The target was an HxlR family transcriptional regulator from Actinomycetes.

Target sequence: MTGTSTKPGTPGDQAAPGSIVGPQRELLDQLLDKWGQLLLTSLCQQPRRFNELKRELDGITQKSLTQALRRLERNGLVERQVLKQRPIAVEYRITPLGRTLDKPFLTLLAWTADHLAEVEQHRDAYDQDSDNL

Starting nanobody sequence: QVQLVESGGGLVQAGGSLRLSCAASGFALLIDGAHWYRQAPGKEREWVAAIRVPDGSTHYADSVKGRFTISRDNAKNTVYLQMNSLKPEDTAVYYCNVDLVDLGGRIYNYWGQGTQVTVSS

Co-folded model of the target and the binder:
Amino acid sequence: MTGTSTKPGTPGDQAAPGSIVGPQRELLDQLLDKWGQLLLTSLCQQPRRFNELKRELDGITQKSLTQALRRLERNGLVERQVLKQRPIAVEYRITPLGRTLDKPFLTLLAWTADHLAEVEQHRDAYDQDSDNL
Amino acid sequence: QVQLVESGGGLVQAGGSLRLSCAASGFALLIDGAHWYRQAPGKEREWVAAIRVPDGSTHYADSVKGRFTISRDNAKNTVYLQMNSLKPEDTAVYYCNVDLVDLGGRIYNYWGQGTQVTVSS
């Protein structure tokens, strides 16, 4: 049987220090989602309604936006705020927890700015070797 | 909200040095390029120096070439203006103007509030 992963064990079977397993890995994957990152940046500037976000994020589908907002809300990074109930008007906004992602995201941006030229040199060398396609 | 914090101004004797800083904060916004401008009392604002991305090139007004150096530190999200061999004519309020880039590659431009530099003879 190929592809079978080892599921997390009982509390006494914890992985070695530094392992990323289960909930932490799930959170990392969700934070690296492109729509999630763009949503957090947009909502940190100001609260926004669903259709404003859909217009701002070029190329996002309604399904993708709905899914991304749900993940962010489920993780406590974004909240829905009801502005009025008749008719229902809601906004999305970044939470205090969501704002703590500023430094990790800024650190990643700074790394890309510092190293892009070196990365591009490696890409060019790789692409010039036709065996790597 | 975006905040630009300028610092490093003050009073200095001619021939002295100062280092101005312009630090950006906001959510996940990195300085992508910057200009320094200055404005002496009764005069129009004049351009002093620029640093550009992606090539990292620097450019200077003729009046400051060889004396001023613009630089940035991406880890601190800060741009600097090192001002050496200062002259009384360098007396002005100095303003940073920065381009900030977000994770999606969108660019936003902001002005600092200014910091006073006074060079005594």

All structures and binding effects described here were predicted by computation, and none was measured.

The first candidate combined L30Y, V101S and D102M, and gave a large predicted loss. In the starting nanobody, L30 in CDR1 lay against target L106, L109 and A110, while D102 in CDR3 touched target T41. Tyrosine may have been too bulky for that hydrophobic patch, but no reliable binding geometry emerged. The starting sequence remained the working design.

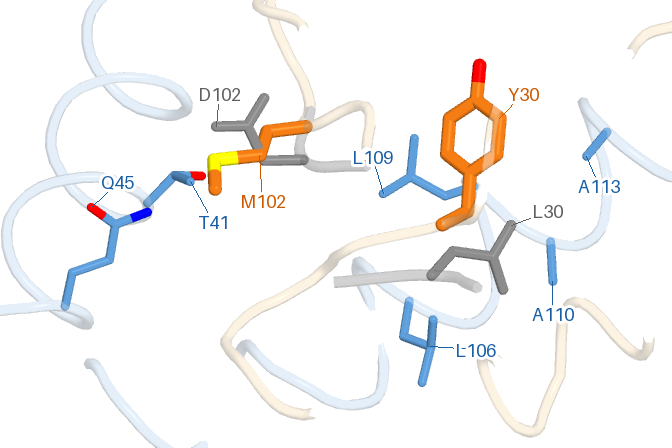
L30Y and D102M near target T41, L106, L109 and A110, with old side chains gray, new ones orange and target residues blue. These views use one predicted model apiece and draw its polar contacts as dashes; the description keeps to bonds found in a majority of the models.

A28F, A34V and D102G together were computed to be unfavorable. Binder A28 had touched target F105 and hydrogen-bonded through its backbone to target D102. Such a close approach may leave little room for phenylalanine, though the candidate could not be placed with confidence.

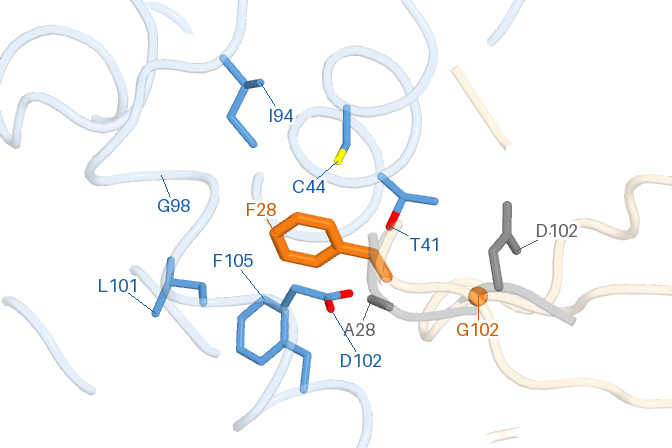
A28F and D102G beside target T41, D102 and F105.

For F27Y, L29R, L103F and R106P, the predicted effect was negative. Binder F27 had occupied a largely hydrophobic pocket formed by target L40, T41, C44, I94, R99, L101, D102 and F105. Burying a hydroxyl there could be costly, and proline could not preserve binder R106's salt bridge to target E56. The new contacts were uncertain.

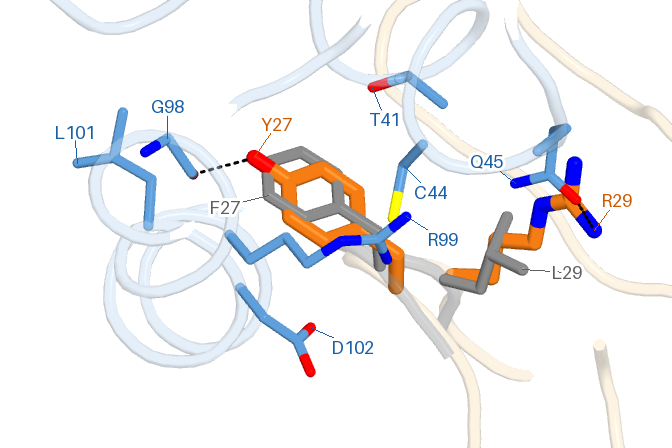
F27Y and L29R with target T41, C44, R99 and L101.

F27W, A28V and V101L produced a predicted gain and entered the working design. Tryptophan kept the pocket contacts and added a hydrogen bond to the backbone of target R99, plausibly through the ring NH that phenylalanine lacks. Binder V28 reached target L106, and binder L101 met target L109, which valine had only grazed. Together these apparently outweighed losing the salt bridge to target E56 and binder L103's contact with target Q37.

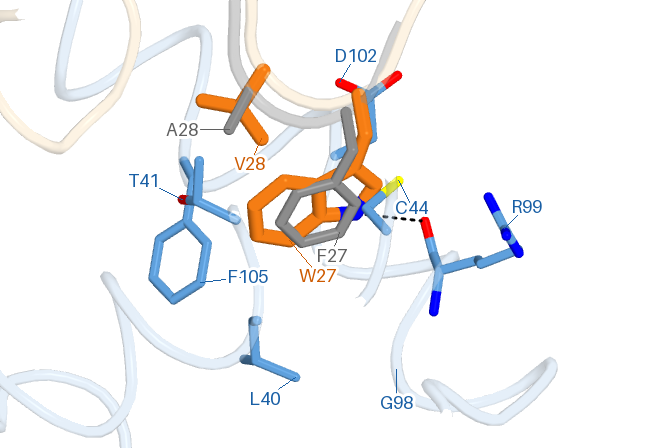
F27W and A28V among target L40, C44, R99, D102 and F105.

Next came V28A, D32Y, A34G and D102N, which were computed to be favorable and were all carried forward. Binder A28 gave up valine's packing but kept the backbone hydrogen bond. Binder Y32 made a new contact with target A113, the neutral N102 stayed against target T41, and G34 had no lasting contact. No single mutation could be credited.

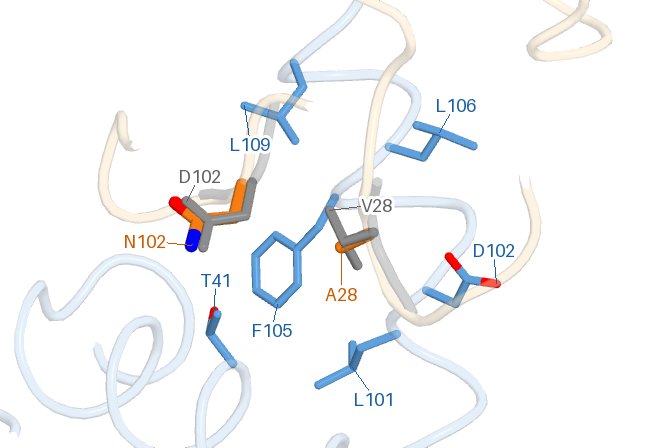
V28A and D102N near target T41, D102, F105 and L106.

A candidate carrying L29Y, L101F, L103F and G104S showed a large predicted loss. In the working design, binder L101 touched target L109, and binder L103 lay against target Q37, F105 and L109. Three added rings may have crowded the interface, although there was no dependable model to confirm it.

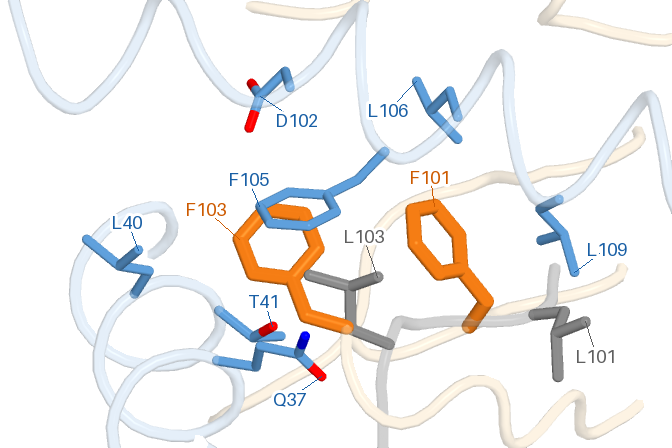
L103F and L101F with target Q37, F105 and L109.

With W27E, L29Q, N102D and L103P, the predicted effect was strongly negative. The complex was unresolved, but glutamate would bring a charge into the tryptophan's mostly nonpolar pocket, and proline could distort CDR3 while removing leucine's packing.

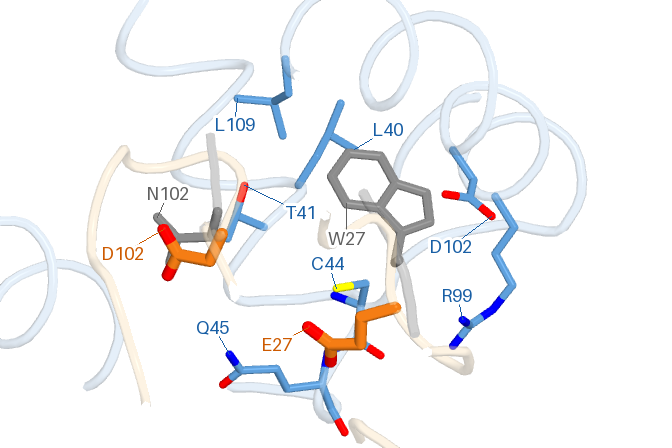
W27E and N102D, laid onto the earlier design's pose, near target L40, T41, C44 and R99.

W27F, A28G and Y32D were computed to be highly unfavorable. Phenylalanine still occupied the pocket and made a backbone hydrogen bond to target T41, but the bonds tryptophan had by then formed to the backbones of target G98 and R99 disappeared. Contacts with target A113 and L106 were also lost, and new ones elsewhere apparently did not compensate.

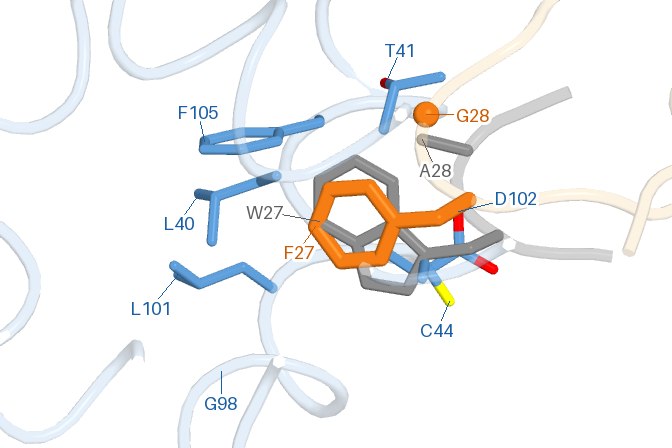
W27F and A28G among target T41, G98, D102 and F105.

Combining L30Y, Y32A and L103F led to a large predicted loss. Two binder leucines flanking target L109 became aromatic, and the ring touching target A113 was removed. Poor shape matching was a plausible cause, but the candidate's position remained uncertain.

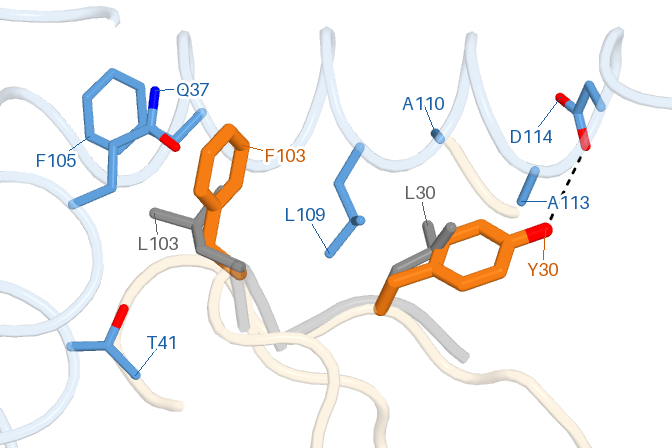
L30Y and L103F beside target Q37, F105, L109 and A110.

The predicted effect of G26K, W27L, L30I and L103A was strongly negative. No trustworthy arrangement was found. Leucine would fill less of the pocket than tryptophan and lack its side-chain hydrogen bonding, while alanine would probably fall short of target F105 and L109.

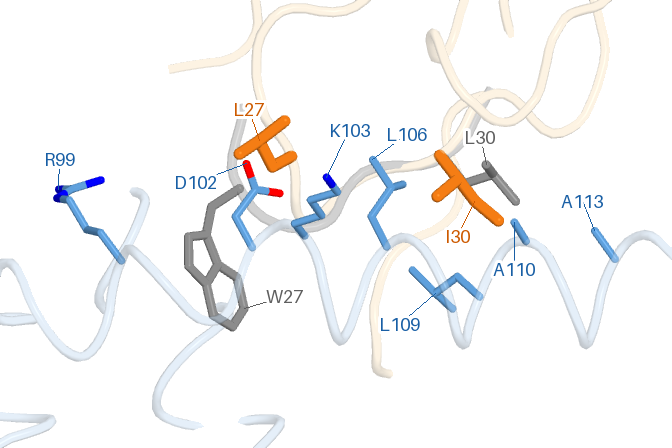
W27L and L30I, overlaid on the earlier design's pose, near target R99, L106, L109 and A110.

W27H, L30Y and G104W brought a large predicted loss. Histidine offered the pocket a smaller, more polar ring, and tryptophan added bulk where binder G104 had only brushed target L38. Either might have contributed, but the new contacts could not be established.

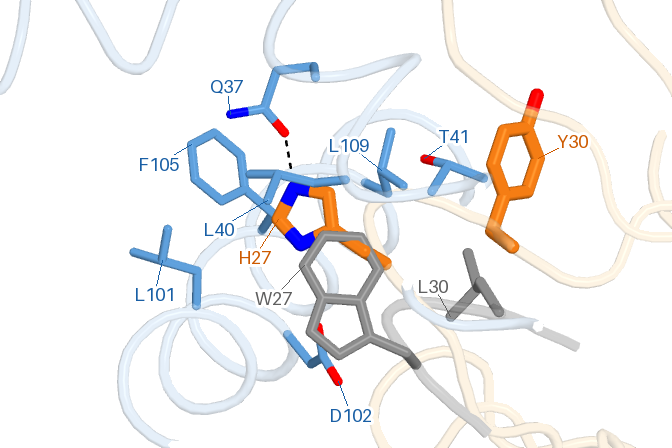
W27H and L30Y with target L40, L101, F105 and L109.

The candidate with L29I, L101F and G104N was computed to be highly unfavorable. Binder I29 stayed peripheral, F101 still met target L109, and N104 gained packing against target L38. Binder W27 lost its hydrogen bond to target G98, but these modest changes did not explain so large an effect.

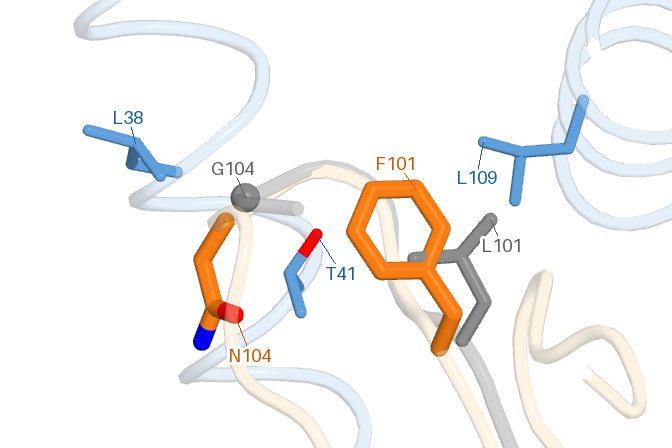
G104N and L101F near target L38, T41 and L109.

For L29M, L30I and L103G, the predicted loss was large. Glycine removed the side chain that had spanned target Q37, F105 and L109, and isoleucine's branching near the backbone may have fitted poorly beside target L106 and A110. Without a credible complex, both explanations stayed tentative.

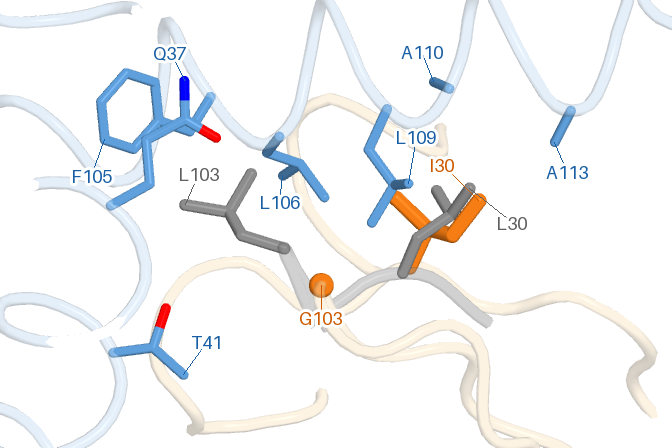
L30I and L103G beside target Q37, F105, L106 and L109.

L29M, N102Q and L103M had a strongly negative predicted effect. All three new side chains kept their predecessors' contacts, and binder A28 even regained target F105, so the contacts offered no explanation. Longer, more flexible side chains may cost more to hold in place.

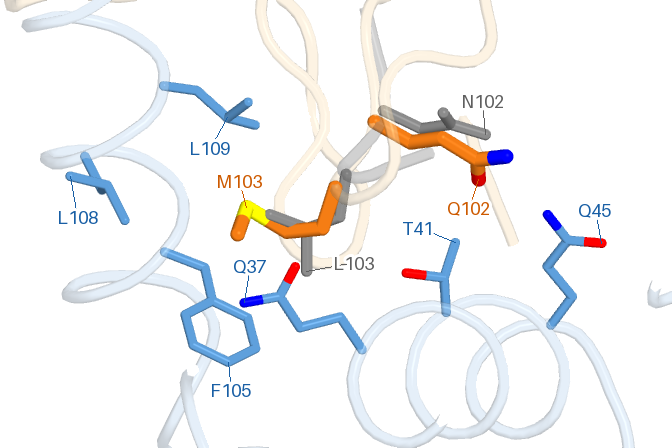
L103M and N102Q with target Q37, T41, F105 and L109.

W27F and A28G returned, now with D55G, and yielded a large predicted loss. Binder position 55 had no stable target contact before or after, and G28 retained its backbone bond. As before, tryptophan's hydrogen bonds vanished. The repetition implicated the shared pair, without separating those missing bonds from glycine's added flexibility.

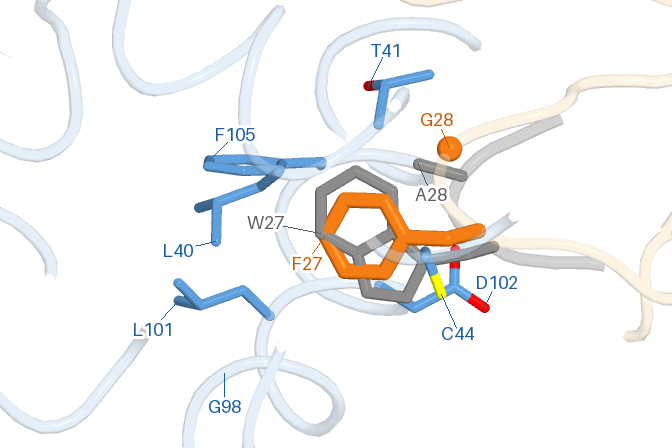
W27F and A28G near target L40, C44, G98 and D102.

A28R, L101I and L103Y were computed to be very unfavorable. Arginine formed a salt bridge with target D102 and hydrogen bonds to target Q37 and T41, but the nanobody shifted. Binder W27 lost target L40, T41 and I94, while binder I101 and Y103 both lacked the former contact with target L109. Arginine seemed to compete with tryptophan for the pocket, gaining polar contacts at the expense of packing.

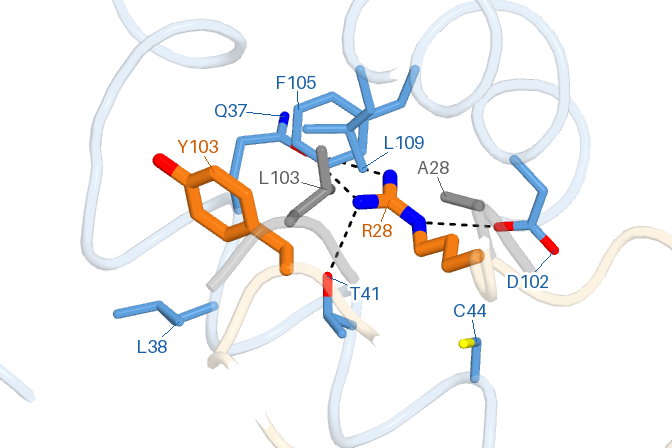
A28R and L103Y among target Q37, T41, C44, D102 and F105.

G26Y, S57R and I107T gave a predicted gain and joined the working design. Binder Y26 only grazed target D102, and the other two made no persistent contact, suggesting an indirect effect. Binder A28, L29 and P54 gained packing against target F105, T41 and L116, respectively. Meanwhile, binder W27 lost its bond to target G98, and binder N77 and N102 lost packing against target L106 and T41. This exchange did not reveal a clear cause.

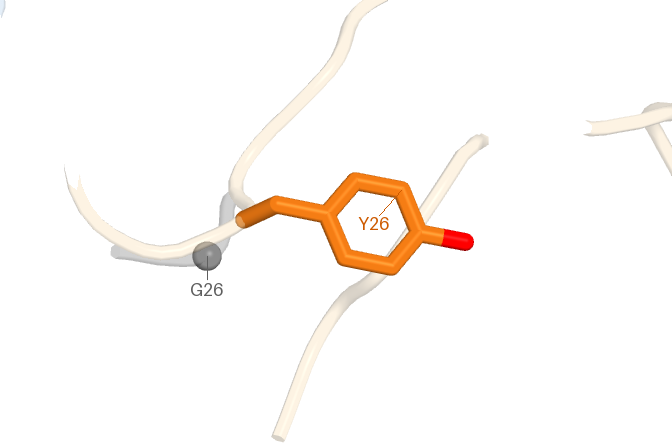
G26Y, with no target residue close enough to be drawn.

That candidate was the best overall, with a large predicted gain over the start and a confidently modelled interface. It carried G26Y, F27W, D32Y, A34G, S57R, V101L, D102N and I107T.

Final sequence: QVQLVESGGGLVQAGGSLRLSCAASYWALLIYGGHWYRQAPGKEREWVAAIRVPDGRTHYADSVKGRFTISRDNAKNTVYLQMNSLKPEDTAVYYCNVDLLNLGGRTYNYWGQGTQVTVSS

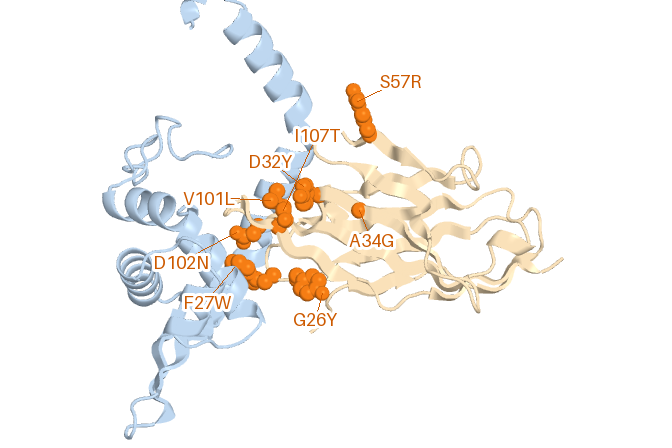
The whole final complex, with the target pale blue, the binder pale orange and side chains that differ from the start as orange spheres.

For this target, the predictions favored a hydrophobic interface anchored by tryptophan at binder position 27, filling the pocket and hydrogen-bonding to the backbone of target R99. Beside it, they favored alanine or valine at 28, with the backbone bonded to target D102. Leucines at binder positions 30, 101 and 103 covered the helical surface around target L109. Neutral polar groups completed the final model: binder N102 hydrogen-bonded to target Q37 and T41, binder N74 to target D114, and binder Y110 to target Q45.

The predictions argued against smaller or charged replacements for binder W27, against glycine, phenylalanine or arginine at 28, and against replacing any of those three leucines, even with another hydrophobic residue. Because every candidate carried several mutations, these preferences were inferred from combinations rather than established one position at a time.